Side-chain swaps in a minibinder against Amylibacter LptA

The target was the lipopolysaccharide transport periplasmic protein LptA from Amylibacter.

Target sequence: MKHILIASMTSLVLFSSPIAAQTGVSLSGPTHDTQQPVQVTADNLTVQQASNSAIFEGNAKVAQGVVRFGADKITVHYDATGKTVSDIVANGAVVFTNGAESAEAQNANFNVNSNMVILTGNVLLLQGSNAISGDTLRLNLTTNQATVSGNVKTVISPN

Starting binder: SSEVTIYLSDDLQKIFKFVIYFFEEAGSLKDIAKNPEFYLKDLDEFDKIFEKAVKKNKKARKELKKVN

Computed backbone of the complex, before any changes:
Amino acid sequence: MKHILIASMTSLVLFSSPIAAQTGVSLSGPTHDTQQPVQVTADNLTVQQASNSAIFEGNAKVAQGVVRFGADKITVHYDATGKTVSDIVANGAVVFTNGAESAEAQNANFNVNSNMVILTGNVLLLQGSNAISGDTLRLNLTTNQATVSGNVKTVISPN
Amino acid sequence: SSEVTIYLSDDLQKIFKFVIYFFEEAGSLKDIAKNPEFYLKDLDEFDKIFEKAVKKNKKARKELKKVN
Repeated sequence: MKHILIASMTSLVLFSSPIAAQTGVSLSGPTHDTQQPVQVTADNLTVQQASNSAIFEGNAKVAQGVVRFGADKITVHYDATGKTVSDIVANGAVVFTNGAESAEAQNANFNVNSNMVILTGNVLLLQGSNAISGDTLRLNLTTNQATVSGNVKTVISPN
Repeated sequence: SSEVTIYLSDDLQKIFKFVIYFFEEAGSLKDIAKNPEFYLKDLDEFDKIFEKAVKKNKKARKELKKVN
């Protein structure tokens, strides 16, 4: 899969493609939806060596192209080497969107080793013309199967 | 109903997969710690797309509350 990368002379020096947020990362291994620059911001960043974590706190925002991921706090946990992400935890006002489809929750947990995503607290899923709400969403990224549970409601979203 | 199983759309699935790969592409914990200032700027353009989505989601939640 090949996308046009927007190269930018930005101070976002990230990834071992440092400015990956502004120079883009090419394509064929672990795949991105797009080759647009990737950006992360927050009010505060704390690195905790004792717990192998990076904490993006206050108005945390992640973006690439039209994709947005936001939360009050995003914690990235690394394995013992500090080189590989093991978990990503988002707390408070969690939103994922590409502008057309969205997921919302109070909390989200990405378990990288199991390839599972768990959304909890006032969950909303908006895809196609369907809106689904519930207390918990469990998503298996290997199978793309999601289970929404607890006070589940669904409508076709008309606009 | 107490439980529903569905498949995510291709687009929404890609958003979740992107989150994982994005932080893997950010590099090691040491690399993040070297240049924290790269993560402390405002992204004004992000707010426009994000605000539109949140507004749409709020309308969807109102429709869902009517379901009884």

All structures and binding outcomes here are computer predictions, not laboratory measurements.

1. L64W reduced predicted binding relative to the starting design. In the binder's fourth helix, L64 had rested against target A131, I132, K153, T154 and V155. Tryptophan reached S133 but lost K153 and T154, which suggests that its broad, rigid ring fitted this strand surface less well than leucine. The starting design remained the running best.

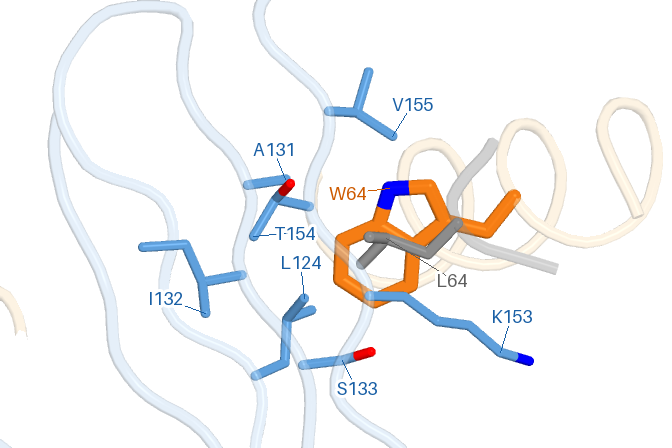
L64W beside target A131, I132, S133 and K153–V155, with the old side chain in gray, the new one in orange and target residues in blue. Only one of the repeated predictions is pictured each time, with dashes for its possible hydrogen bonds; the text follows the consensus of the predictions, so the two can differ.

2. With F16Y+L64I, computed binding went down sharply. F16, in the first helix, had sat among target F96, A103, F110, V117 and L139. Tyrosine lost A103 and brought a hydroxyl into nonpolar surroundings, where burial is usually costly. Isoleucine at 64 traded target I132 and T154 for S133. Either swap could have caused the drop, and both were discarded.

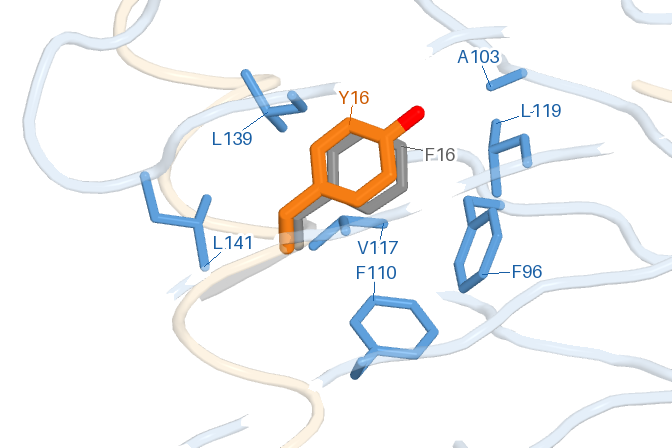
F16Y among target F96, A103, F110, V117 and L139.

3. F38D+A60L left predicted binding essentially unchanged. F38, in the third helix, had only grazed target V40, and aspartate made no lasting contact. In the fourth helix, leucine at 60 kept alanine's contact with target L126 and added A131 and S157. The extra reach brought no net benefit in this pairing, so the running best stayed.

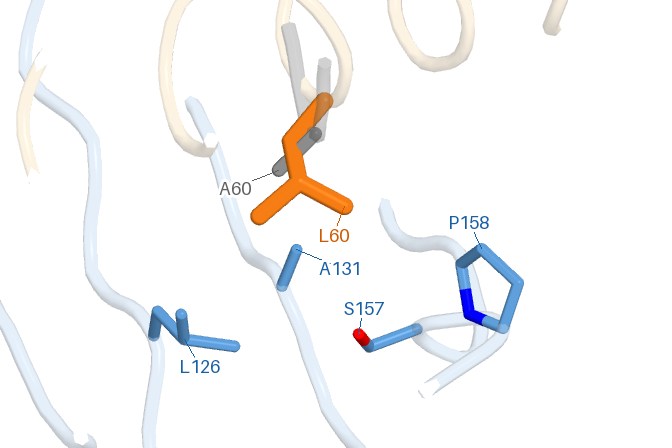
A60L near target L126, A131 and S157.

4. Predicted binding was greatly reduced by V19K+K41H. V19, in the first helix, had pressed against target F69, F96 and F110, whereas lysine left those rings and lay against Q64. Histidine in the loop at 41 kept a backbone hydrogen bond to target T41 and added bonds to V40. Putting a charge at an aromatic site was the likelier problem, though neither swap was tested alone or kept.

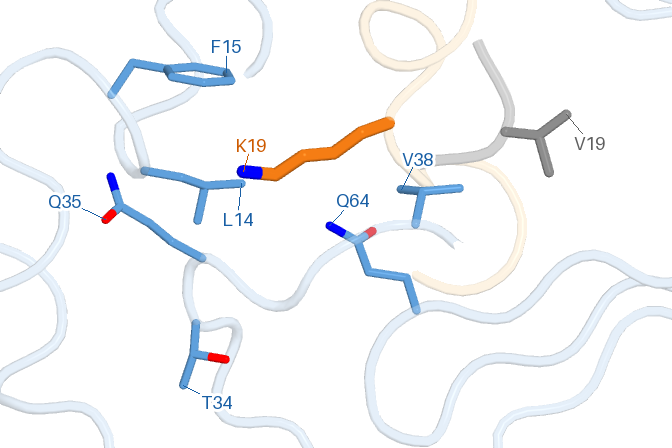
V19K near target T34, Q35, V38 and Q64, with the old binder overlaid on the new pose.

5. Computed binding held about level with F38E+L40K. Both positions lay in the third helix. Glutamate, like phenylalanine before it, merely brushed the target, while lysine gave up leucine's contact with target N44 and skimmed A42 and D43. These peripheral positions seemed able to accept charge, but the mutant was not carried forward.

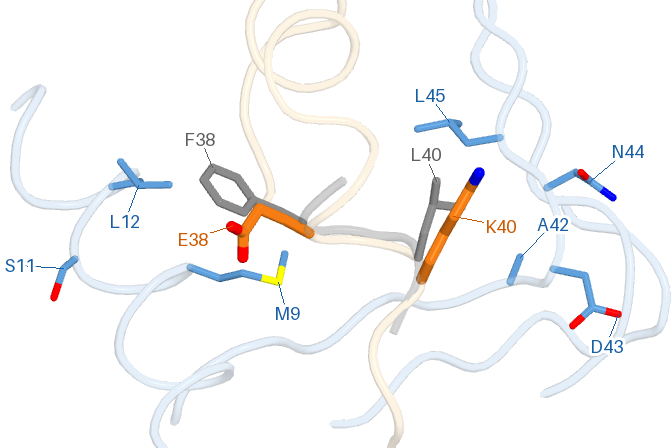
L40K and F38E with target M9, A42, D43, N44 and L45.

6. L43M improved predicted binding. From the loop before the fourth helix, leucine had touched target Q39 and T41. Methionine kept both and extended to V40, K61, V62 and A63, while binder E45 gained a backbone hydrogen bond to target R68. The longer, unbranched side chain probably lay across neighbouring strands more easily. This mutant became the running best.

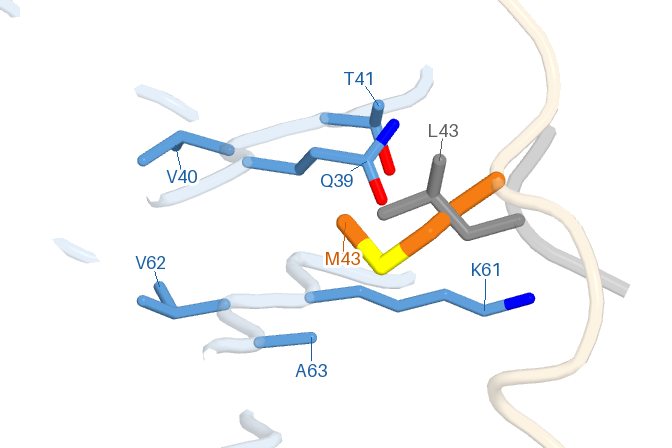
L43M against target Q39–T41 and K61–A63.

7. F50L+L64F sent computed binding down from the new running best. In the fourth helix, F50 had covered target R68, G70 and V95, and leucine retained only V95. Phenylalanine at 64 kept all of leucine's partners and added target L124 and S133. The lost coverage at 50 was a plausible cause, although an aromatic ring had also fared poorly at 64 in mutant 1. Neither swap was kept.

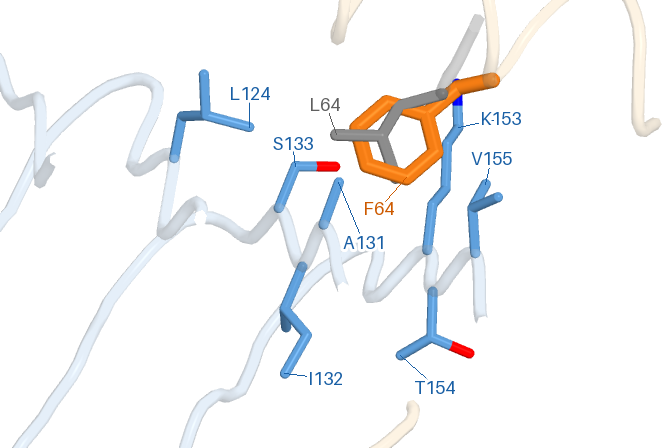
L64F with target L124, A131–S133 and K153–V155.

8. For L8Y+E24D, computed binding went down steeply. L8, in the loop after the binder's strand, had nestled against target L125 and L139. Tyrosine lost L125, shifted toward N144–A146 and hydrogen-bonded to the backbone of N140. At the end of the first helix, the shorter aspartate loosened E24's contact with target V85. The new hydrogen bond may have been a poor exchange for nonpolar packing, but the effects could not be separated, and the pair was dropped.

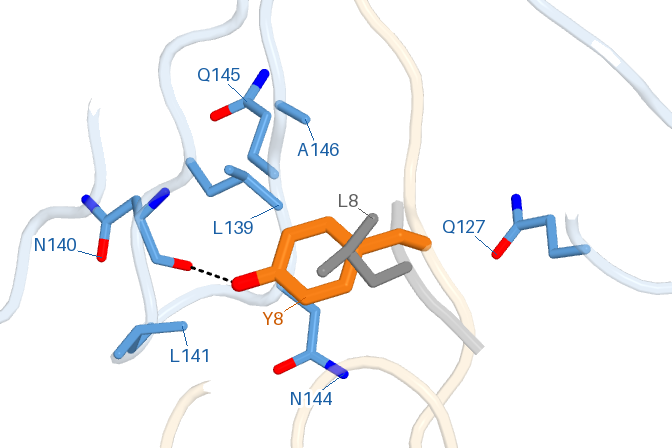
L8Y near target L139, N140 and N144–A146.

9. F22Y+F23Q caused a large reduction in predicted binding and was set aside. Late in the first helix, F23 had filled a hydrophobic site formed by target V40, F56, I74, V76 and I88. Glutamine touched only V85 and I88, and tyrosine at 22 exchanged target V40 for Q35. Replacing the well-packed ring at 23 with a polar amide was probably the greater cost, though the swaps were only seen together.

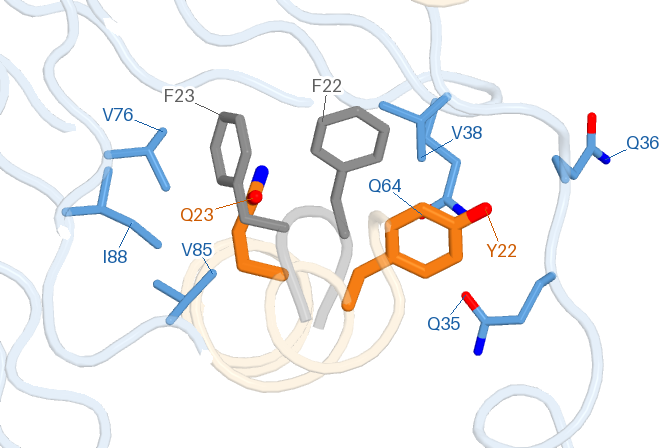
F23Q and F22Y with target Q35, V38, V76, V85 and I88.

10. Predicted binding was about the same with I20K, which was not adopted. Isoleucine in the first helix had contacted target F110 and V112, and lysine kept V112. Position 20 apparently lay near enough to the rim for lysine's hydrocarbon stem to pack while its charge stayed exposed.

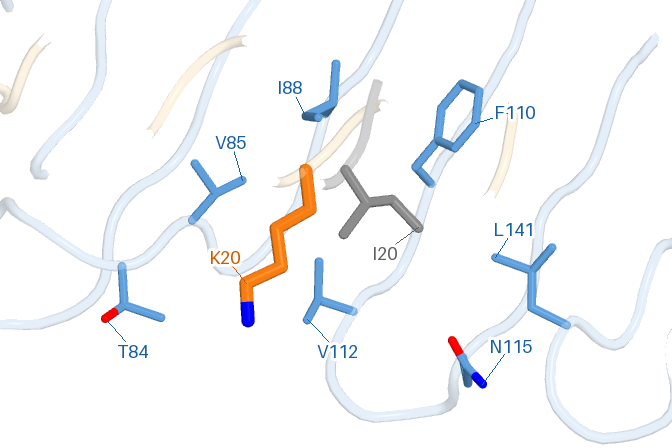
I20K near target F110 and V112.

11. F18Y made no appreciable difference to computed binding. This first-helix ring moved from target V38, Q64 and V67 to the loop residue P30. Changing partners at so little cost suggested a permissive site with room for a hydroxyl. The running best kept F18.

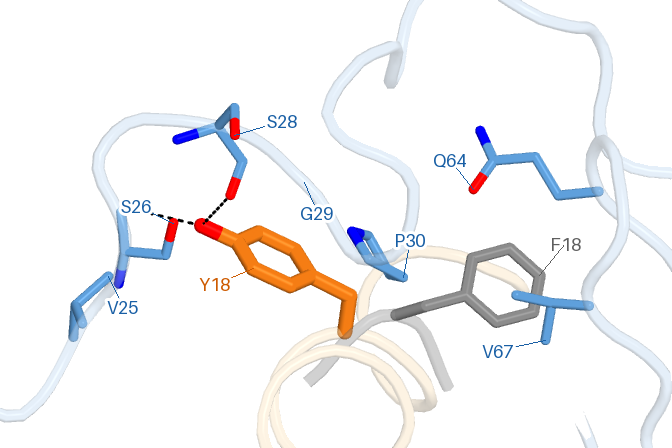
F18Y with target P30, Q64 and V67.

12. I6L likewise left predicted binding unchanged and was not retained. In the binder's strand, leucine lost side-chain contact with target A146 but preserved both the packing against I132 and the backbone hydrogen bond to A146. With the strand pairing intact, the position of the side chain's branch seemed to matter little.

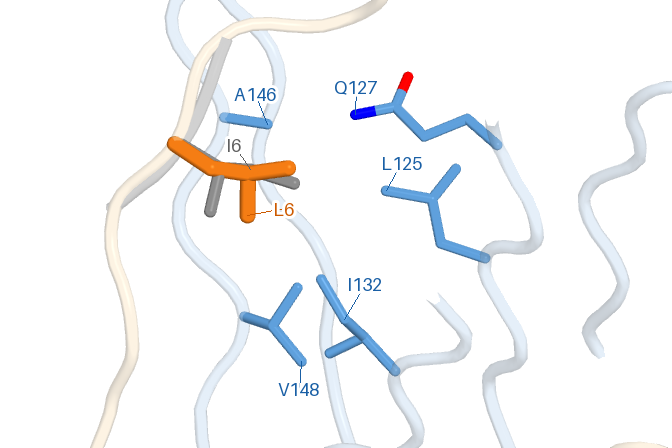
I6L beside target I132 and A146.

13. Computed binding went down with L29F+F38Q, so neither was kept. L29, in the second helix, had fitted against target V47, N52, A54, Y78 and G82. Phenylalanine lost A54 and picked up the polar Q49 and S53, while binder I32 lost target L45. Glutamine at 38 made no stable contact. The larger ring may have unsettled this corner, but a contribution from 38 could not be excluded.

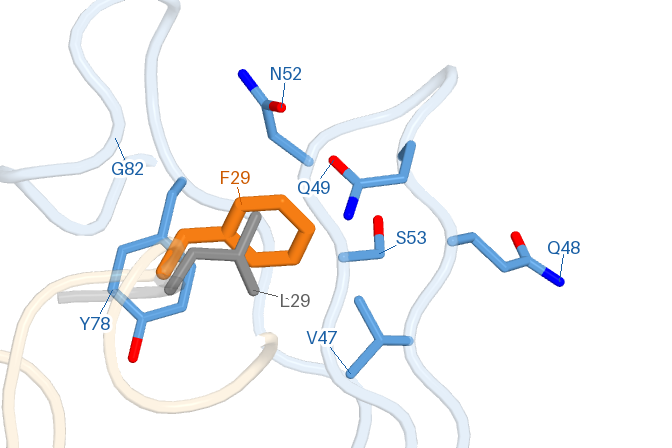
L29F among target V47, Q49, N52, S53, Y78 and G82.

14. With Q13L, predicted binding stayed about level. Glutamine, early in the first helix, had touched target N144, and leucine added L139. Meanwhile binder L8 gained target A146 but lost a hydrogen bond to N144. The added nonpolar contact was evidently not enough, and the running best was unchanged.

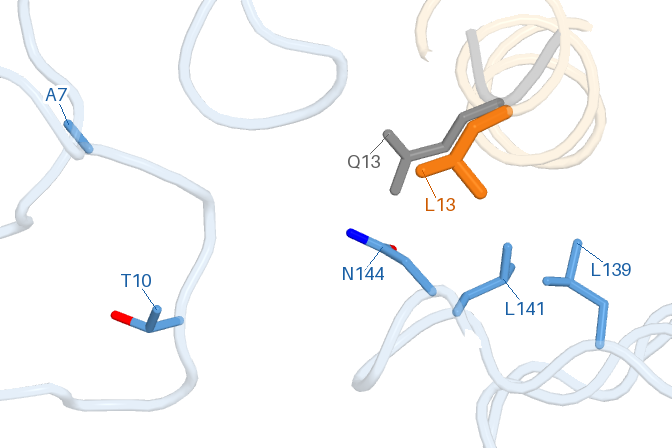
Q13L near target L139, L141 and N144.

15. Y39K+K41E also left computed binding roughly where it was. Y39, in the third helix, had packed against target V40, L45 and F56 and made a backbone hydrogen bond with A42. Lysine instead met I4 and I6 near the target's N-terminus, and the loop residue at 41 remained marginal. The contacts did not explain why losing the tyrosine cost so little. The pair was not carried forward.

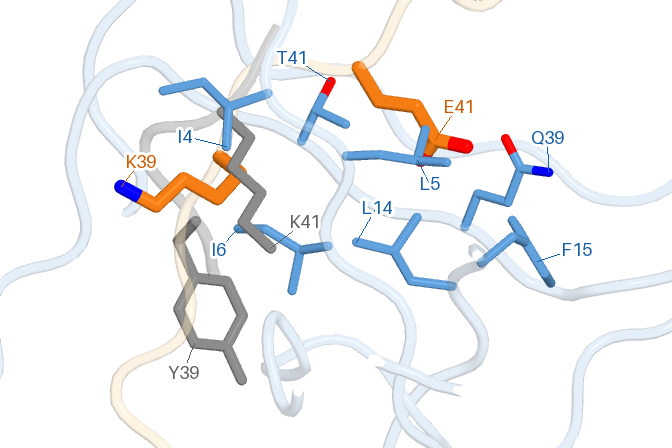
Y39K and K41E with target I4, I6, L14, Q39 and T41.

16. D10E+F38E reduced predicted binding and was discarded. Position 10, at the start of the first helix, had no persistent target contact before or after, and glutamate at 38 had none either. Elsewhere, hydrogen bonds from binder L8 to target N144 and from binder Y39 to target A42 disappeared. The effect may have been indirect, since F38E had been tolerated in mutant 5 and the swapped residues' own contacts offered no explanation.

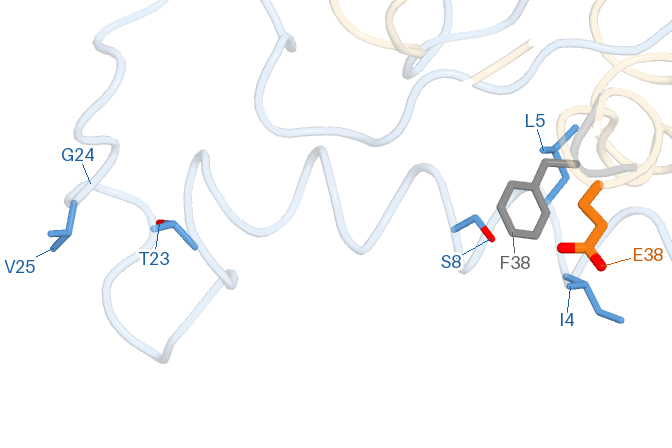
F38E with target I4, L5, S8 and T23–V25.

17. Predicted binding was effectively unchanged by E3L. Glutamate and leucine both lay against target T147 and S149 from the binder's strand. These small polar neighbours seemed to reward neither charge nor hydrophobicity in particular, and the running best kept E3.

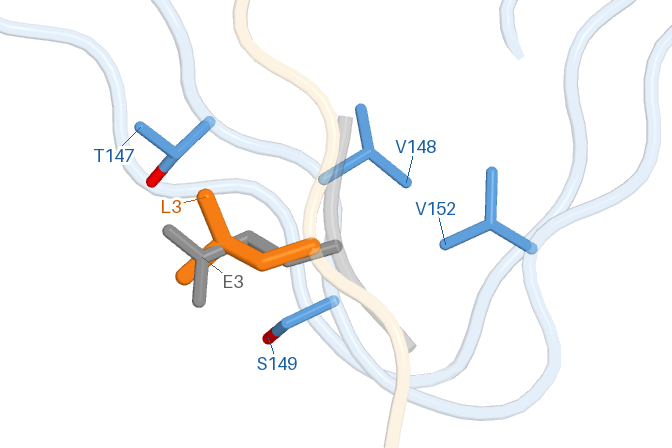
E3L beside target T147 and S149.

18. Computed binding went up with Q13F+K17L. The positions sat a turn apart in the first helix. Phenylalanine kept glutamine's contact with target N144 and added V25, L139 and L141, while leucine kept lysine's contact with L141 and added T23 and V25. Together they appeared to extend the hydrophobic face around target V25 and L141. Leucine alone at 13 had not helped, so the gain could have come from the larger ring, from K17L or from both. The pair was carried forward.

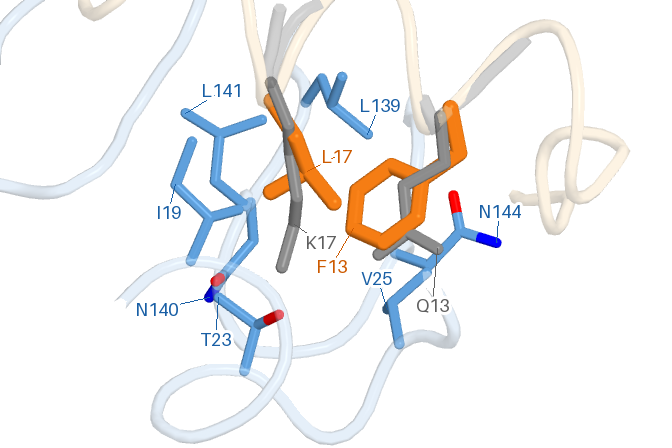
Q13F and K17L with target T23, V25, L139, L141 and N144.

The best design overall was mutant 18, which carried Q13F+K17L+L43M. Its predicted binding was improved over the start, and its interface was modelled with confidence.

Final binder: SSEVTIYLSDDLFKIFLFVIYFFEEAGSLKDIAKNPEFYLKDMDEFDKIFEKAVKKNKKARKELKKVN

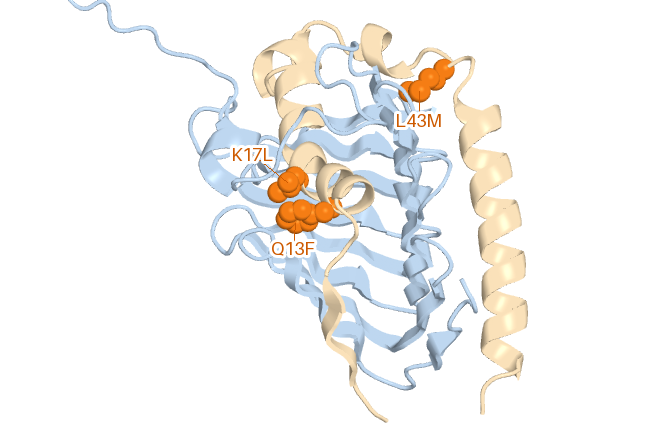
The final complex, with the target in pale blue, the binder in pale orange and the side chains that differ from the start as orange spheres.

For this target, the predictions favored a hydrophobic first helix laid against the nonpolar faces of the target's strands. Binder F16 and V19 met the aromatic patch around target F96 and F110, and binder F23 filled the site around target F56, I74 and I88. Phenylalanine at 13 with leucine at 17 widened this face. Beside it, the binder's strand paired with target A146–G150, and binder L8 sat against target L125 and L139.

Farther along the binder, the predictions favored leucine at 29, flexible methionine at 43, phenylalanine at 50 and leucine at 64. Only the preferences for M43 and for L64 over tryptophan rested on single swaps. Salt bridges from binder D47 to target K61 and from binder R61 to target E104 were present in both the starting and final designs, but were never tested.

The predictions argued against polar or charged side chains at binder positions 16, 19 and 23, and against bulky rings at 8, 29 and 64, although most of that evidence came from paired swaps. Positions 3, 6, 18 and 20 each tolerated the substitution tried. Extra contacts alone did not guarantee better computed binding, which went up where nonpolar side chains kept their existing partners and reached additional hydrophobic surface.